Side-chain changes in a minibinder against a DUF192 domain-containing protein

The target, a DUF192 domain-containing protein from Megasphaera, was represented by this sequence: MKQICAVHAAGKPEVRLYVADSFWERLRGLLGTRQLPARTGLLLKHCNSIHMFFMHYGIDVVYVDKHFRIVKLVQNLRPWQISGCLKAVHTIEVPVGTIAAMGWKLQEPLFL

The starting design was a minibinder of 63 residues: NRPVEGAKNLVKFAEEEAPPEHADELLSKANEVLEAAERGDSEELFEKLEQFIEIYERISAEQ

Predicted starting complex, target first:
């Protein structure tokens, strides 16, 4: 069973995250074939890159540093595309449109 | 051919994102992914892609 946490930027709505570690990163291909509900996502701890091989849907990607400050935002990463951020410590995957709906900006801290 | 296009995106990613001191290593691995995709060898493709990601994460830890 996955661990769950929630994150929010100041004055903005919460997003629930299913927490994954390296094991969940290897399983991501299977989970990535299922679209998550609005305001949910995956937290990939110690992960700074995303590939969309075998995916059928786009996602929004949020890269954060060790303090959960947003260091890169990628909206609508498409199937068979790749993204990464060498400065990032963790990666957050959310449904397409989440970044815009939440109003998340570069350098914003996300609070747990 | 989606796997070949995906592997070409990986090569482009490596070209655009690799630090100069690691560029040869990342590009070499990305080309191995492309070769596996061109052969239609899905098991090798997945293996080489995971190797690429491991290298990328190692390089990130050095930053």
């Amino acid at each position: 069973m996955k661990q769950i946490c929630a994150v929010h930027a100041a004055g903005k709505p919460e997003v629930r995250l299913y927490v994954a570690d390296s094991f969940w990163e290897r399983l991501r291909g299977l989970l990535g074939t299922r679209q998550l509900p609005a305001r949910t996502g995956l937290l990939l701890k110690h992960c700074n890159s995303i590939h969309m091989f075998f995916m059928h849907y786009g996602i929004d990607v949020v890269y954060v540093d060790k303090h959960f400050r947003i260091v890169k935002l990628v909206q609508n990463l498409r199937p068979w595309q790749i993204s990464g951020c060498l400065k990032a410590v963790h990666t957050i995957e959310v449904p397409v449109g989440t970044i815009a709906a939440m109003g998340w900006k570069l350098q914003e801290p996300l609070f747990l | 051919n989606r796997p070949v296009e995906g592997a070409k995106n990986l090569v482009k990613f490596a070209e655009e994102e690799a630090p100069p001191e690691h560029a040869d290593e990342l590009l070499s691995k990305a080309n191995e992914v492309l070769e596996a995709a061109e052969r239609g060898d899905s098991e090798e493709l997945f293996e080489k892609l995971e190797q690429f990601i491991e290298i990328y994460e190692r390089i990130s830890a050095e930053q």

The site combined target strand residues, including His51 and Ile82 to Gly84, with neighbouring loops. From binder helix 1, Arg2, Pro3 and Asn9 met target Trp80, while Leu10 and Phe13 lay against target Ile82. From binder helix 3, Leu49 touched target His51 and Phe53, while Tyr56 and Ser60 reached target Asn48 and Leu86.

All structures and effects on binding were computed by a predictive model rather than measured. Each candidate was made from, and compared with, the best design so far, termed the incumbent.

1. Asn9Ile reduced predicted binding. In helix 1 of the starting design, Asn9 had formed a hydrogen bond to the backbone of target Trp80. An isoleucine side chain cannot make that bond, which may account for the result, although the candidate could not be placed on the target with confidence.

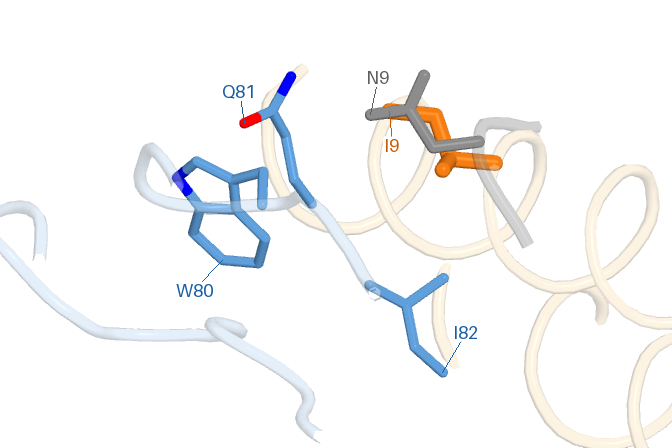
Asn9Ile is shown with the old side chain in gray, the new one in orange, and target Trp80, Gln81 and Ile82 in blue. These views use one predicted model apiece and draw its polar contacts as dashes; some don't hold up in repeat predictions, and the text doesn't count them.

2. Pro3Phe was predicted to be damaging. Binder Pro3, near the start of helix 1, had rested against target Trp80. The new complex was too uncertain to interpret, but a large aromatic group may have fitted poorly in place of the compact proline ring.

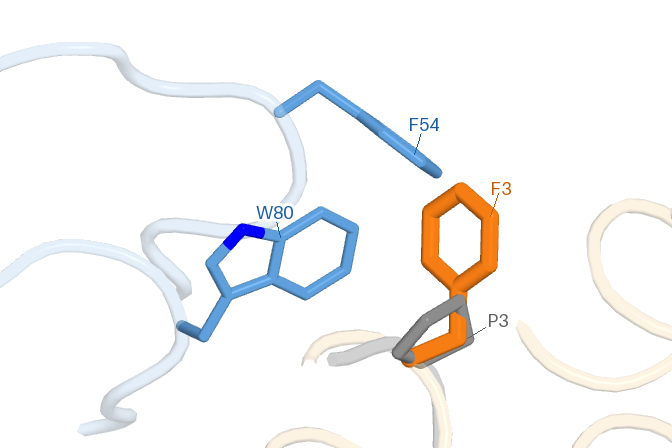
Pro3Phe is shown with target Phe54 and Trp80.

3. Gly6Ser was expected to reduce affinity. Gly6 of binder helix 1 had only grazed target Phe53 and Trp80, and no reliable arrangement emerged for the serine. Having no side chain, glycine may have let the helix approach these aromatic residues closely.

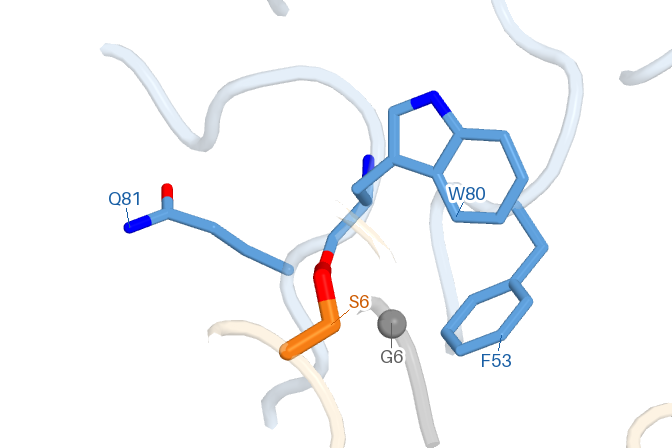
Gly6Ser appears beside target Phe53, Trp80 and Gln81.

4. With Arg2Trp, predicted binding was reduced. Binder Arg2 had lain against target Trp80, whose aromatic ring is a suitable partner for a flexible, positively charged side chain. A rigid, neutral tryptophan perhaps could not reproduce that pairing, though its own position remained uncertain.

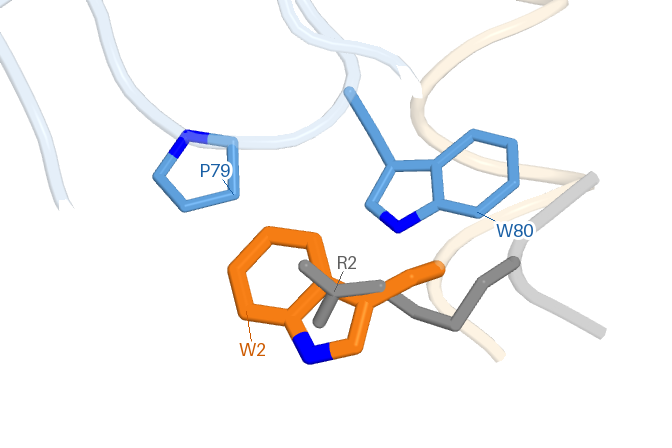
Arg2Trp is drawn with target Pro79 and Trp80.

5. Gly6Ala was predicted to be damaging. The light contact of binder Gly6 with target Phe53 and Trp80 gave way to a complex that could not be modelled reliably. Since nonpolar alanine and polar serine both fared worse, lack of room seemed a likelier cause than polarity.

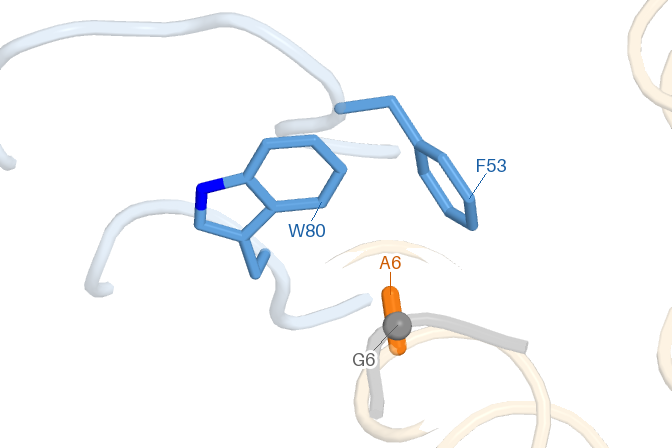
Gly6Ala is shown with target Phe53 and Trp80.

6. Phe13Tyr reduced predicted binding. Phe13 of binder helix 1 had covered the target strand at Ile82, Ser83 and Gly84. Tyrosine adds only a hydroxyl, which may have been crowded or buried without a partner, but there was no dependable structure to confirm either possibility.

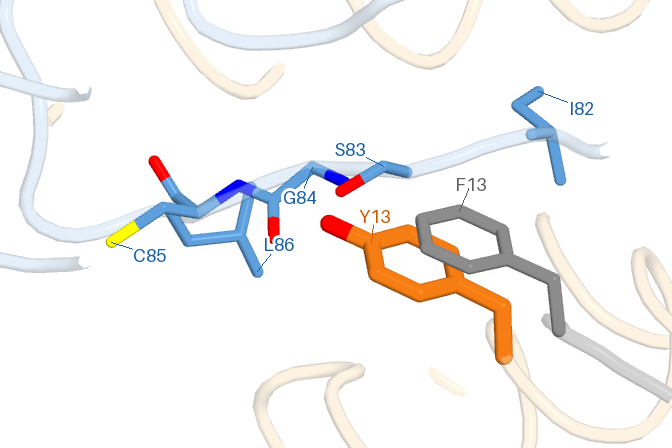
Phe13Tyr appears alongside target Ile82 to Leu86.

7. Glu57Asn greatly improved predicted binding, and this candidate replaced the starting design as the incumbent. Glu57 of binder helix 3 had scarcely reached target Cys47 and Asn48. The asparagine instead settled against target Asn48 and formed hydrogen bonds to the target backbone at His46 and Asn48. An amide can both donate and accept hydrogen bonds, whereas a carboxylate only accepts them, so the shorter, neutral residue probably matched this loop better. Elsewhere, binder Leu45 gained contact with target Phe53, binder Tyr56 exchanged its bond to the backbone of target Cys85 for a backbone hydrogen bond with target Asn48, and binder Ser60 lost its bond to that asparagine.

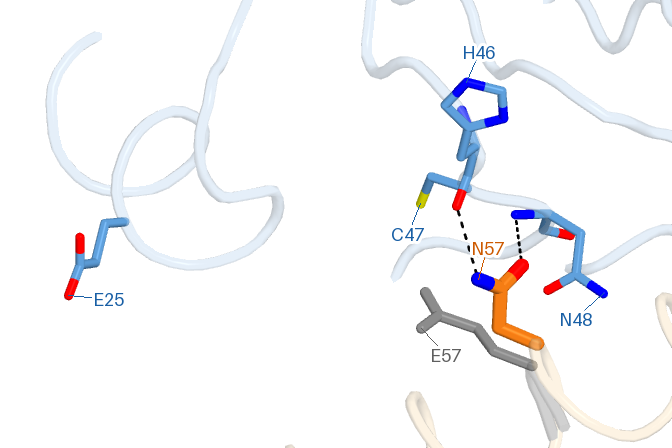
Glu57Asn is drawn with target Glu25, His46, Cys47 and Asn48.

8. Ser42Ile was predicted to be advantageous and was carried forward, giving an incumbent with Ser42Ile+Glu57Asn. Ser42 of binder helix 3 had made no consistent contact with the target, whereas isoleucine lay against target Phe54. Placing a hydrocarbon side chain beside this aromatic loop residue probably extended the hydrophobic part of the interface.

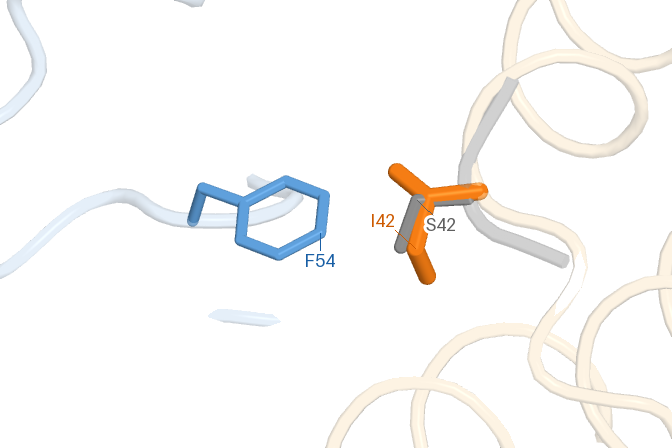
Ser42Ile is shown with target Phe54.

9. Phe13Lys was expected to reduce affinity sharply. The ring of binder Phe13 had spanned target Ile82 to Gly84, and the lysine candidate could not be positioned reliably. Taken with the tyrosine result, this suggested that the strand was best covered by a flat, wholly nonpolar side chain.

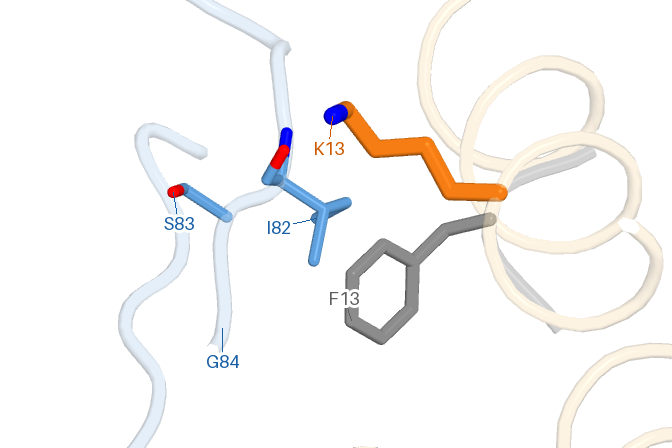
Phe13Lys is overlaid on the earlier design's pose, beside target Ile82, Ser83 and Gly84.

10. With Leu49Ser, predicted binding was greatly reduced. Leu49 of binder helix 3 had touched both His51 and Phe53 of the target, but serine reached only the latter, presumably leaving the space beside these rings poorly filled. Binder Leu45 gained contact with target Phe54. Binder Glu50 formed a hydrogen bond to target His51 but also came near target Glu25, where repulsion between like charges may have added to the cost.

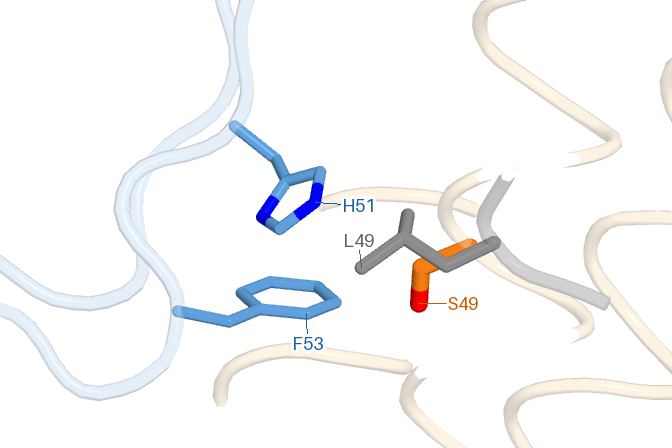
Leu49Ser appears with target His51 and Phe53.

11. Ala7Gly left predicted binding essentially unchanged and was not carried forward. Either residue at this helix 1 position only brushed target Phe53, although binder Val33 gained contact with that ring in the candidate. The alanine methyl group therefore appeared to contribute little to the interface.

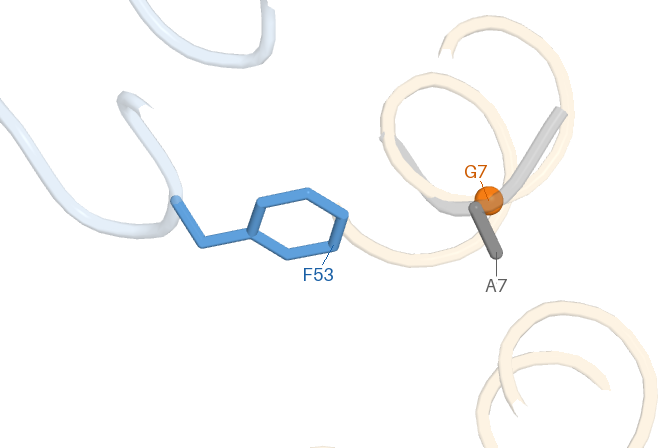
Ala7Gly is drawn beside target Phe53.

12. Glu50Gly was predicted to be tolerated, and the incumbent was retained. Glu50 of binder helix 3 had formed a salt bridge with target Arg26. Glycine lost this pairing and made only marginal contact with target Phe23 and Leu27, while binder Phe46 came to lie against target Leu31. Either the salt bridge was worth little, as is common for charges exposed to water, or the new nonpolar contact may have offset its loss.

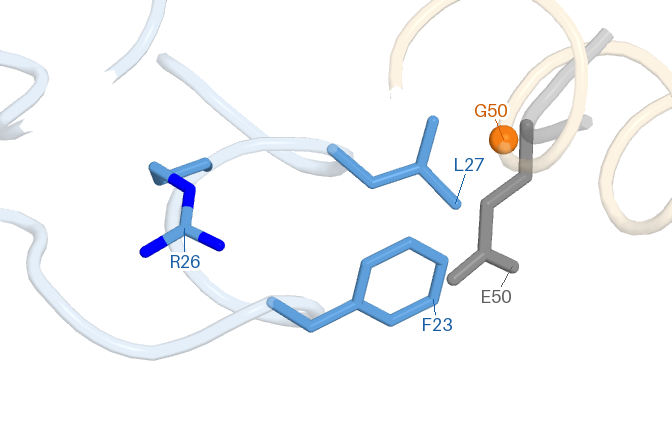
Glu50Gly is shown with target Phe23, Arg26 and Leu27.

13. Arg2Trp, now made in the Ser42Ile+Glu57Asn incumbent, was predicted to be severely damaging. Binder Arg2 had still rested on target Trp80, and its replacement again left the complex poorly defined. The added contacts of helix 3 apparently could not compensate for disturbing this end of helix 1.

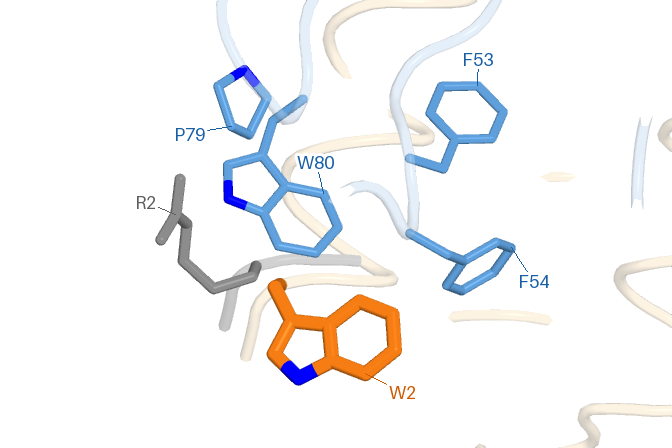
Arg2Trp appears with target Phe53, Phe54, Pro79 and Trp80.

14. Pro3Val reduced predicted binding. In the incumbent, Pro3 touched target Phe54 and Trp80, and valine did the same, so the contacts did not explain the difference. Proline is well suited to the first turn of a helix, and its constrained backbone may have mattered here.

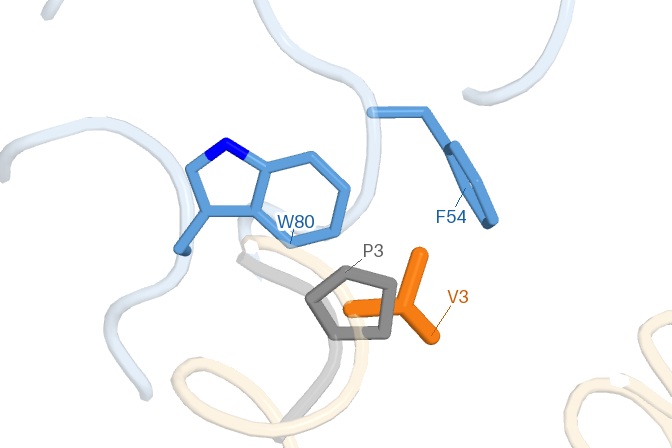
Pro3Val is drawn with target Phe54 and Trp80.

15. Asn57Glu, which restored the starting residue while keeping binder Ile42, was expected to reduce affinity. The hydrogen bonds from binder Asn57 to the backbone of target His46 and Asn48 disappeared, and glutamate merely skimmed that loop. Binder Tyr56 regained its bond to the backbone of target Cys85. The reversal supported the inference that the amide suited this loop.

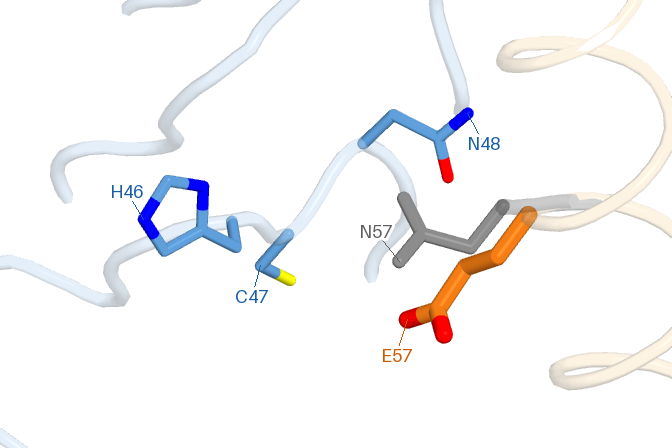
Asn57Glu is shown with target His46, Cys47 and Asn48.

16. For Tyr56Ala, predicted binding was greatly reduced. Tyr56 of binder helix 3 had lain among target Asn48, Ser49, Gly84 and Leu86, with a backbone hydrogen bond to Asn48. No trustworthy placement was obtained for the candidate, but a methyl group was unlikely to bridge these separate stretches of the target as the aromatic ring had.

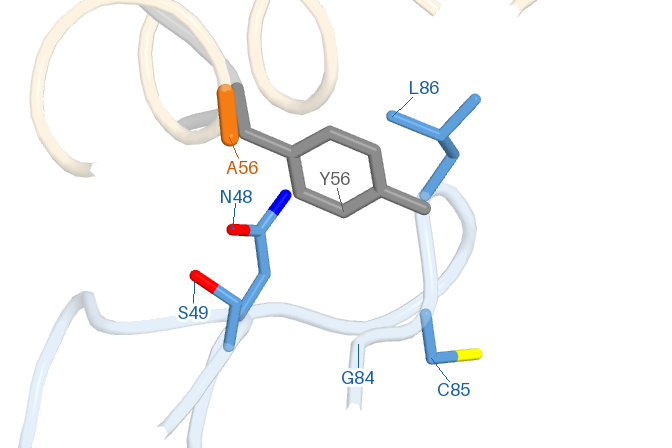
Tyr56Ala is overlaid on the earlier design's pose, with target Asn48, Ser49, Gly84, Cys85 and Leu86.

17. Pro3Ile was predicted to be strongly damaging. Like binder Pro3, isoleucine touched target Phe54 and Trp80, so no lost contact accounted for the result. Phenylalanine, valine and isoleucine had all fallen short, suggesting that the position depended on the shape or rigidity of proline more than on hydrophobicity alone.

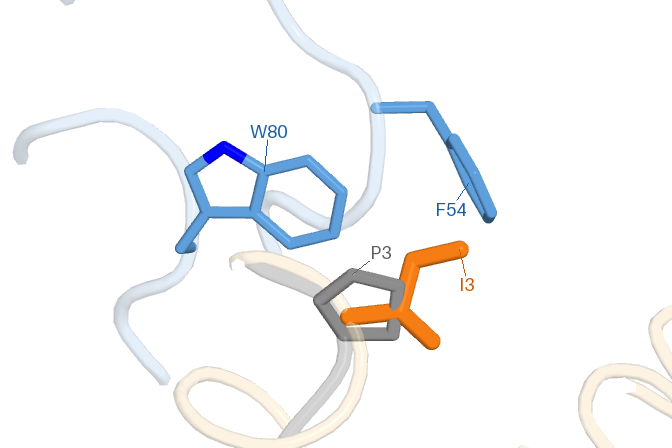
Pro3Ile appears beside target Phe54 and Trp80.

18. Leu49Tyr was expected to reduce affinity greatly. Tyrosine kept the contact of binder Leu49 with target His51 but lost that with Phe53. Further along helix 3, Asn57 lost its bonds to the backbone of target His46 and Asn48, and binder Tyr56 traded its backbone hydrogen bond with target Asn48 for one to the backbone of Cys85. Binder Glu50 gained contact with target Phe23. The larger ring may have shifted the helix, and together with the serine result this pointed to a need for a medium-sized nonpolar residue.

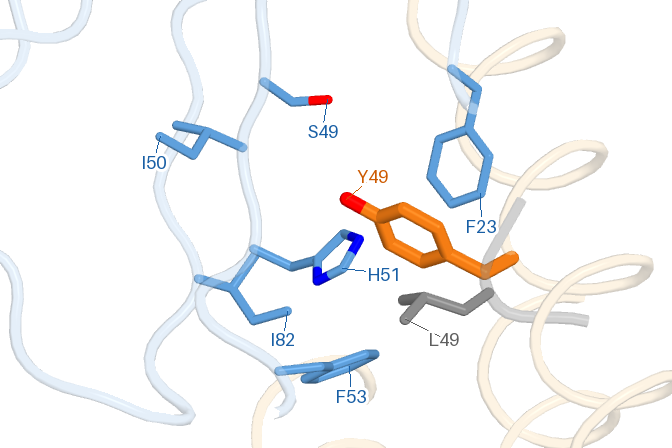
Leu49Tyr is drawn with target Phe23, Ser49, Ile50, His51, Phe53 and Ile82.

The best design overall was candidate 8, carrying Ser42Ile+Glu57Asn. Its predicted binding was greatly improved over that of the starting design, and its interface was modelled with confidence.

Its sequence was: NRPVEGAKNLVKFAEEEAPPEHADELLSKANEVLEAAERGDIEELFEKLEQFIEIYNRISAEQ

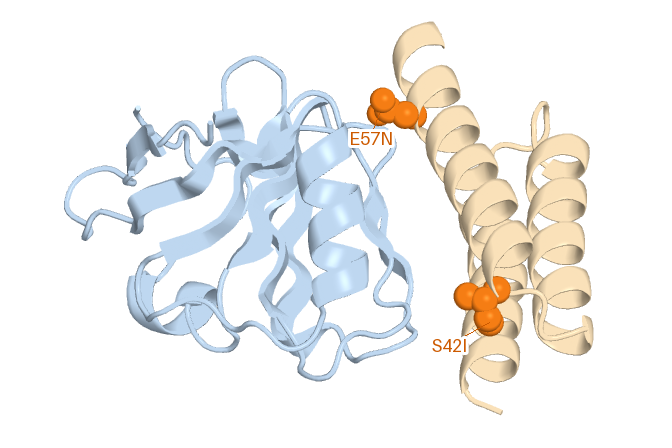
The final complex is shown with the target in pale blue, the binder in pale orange, and the side chains changed by Ser42Ile+Glu57Asn as orange spheres.

Overall, the predictions favored a binder that covered the target's aromatic residues with closely fitting side chains and offered hydrogen bonds to its loop backbones. On binder helix 3, this meant isoleucine at 42 against target Phe54, leucine at 49 against target His51 and Phe53, a tyrosine ring at 56 between target Asn48 and Leu86, and an asparagine amide at 57 for the backbone of target His46 and Asn48. On helix 1, they favored Arg2, Pro3, Gly6 and Asn9 around target Trp80, and phenylalanine at 13 over target Ile82 to Gly84.

Binder positions 7 and 50 each tolerated glycine. The predictions argued against tryptophan at 2, replacing proline at 3, adding even a small side chain at 6, losing the amide at 9, introducing a hydroxyl or charge at 13, using serine or tyrosine at 49, removing the ring at 56, and placing glutamate at 57.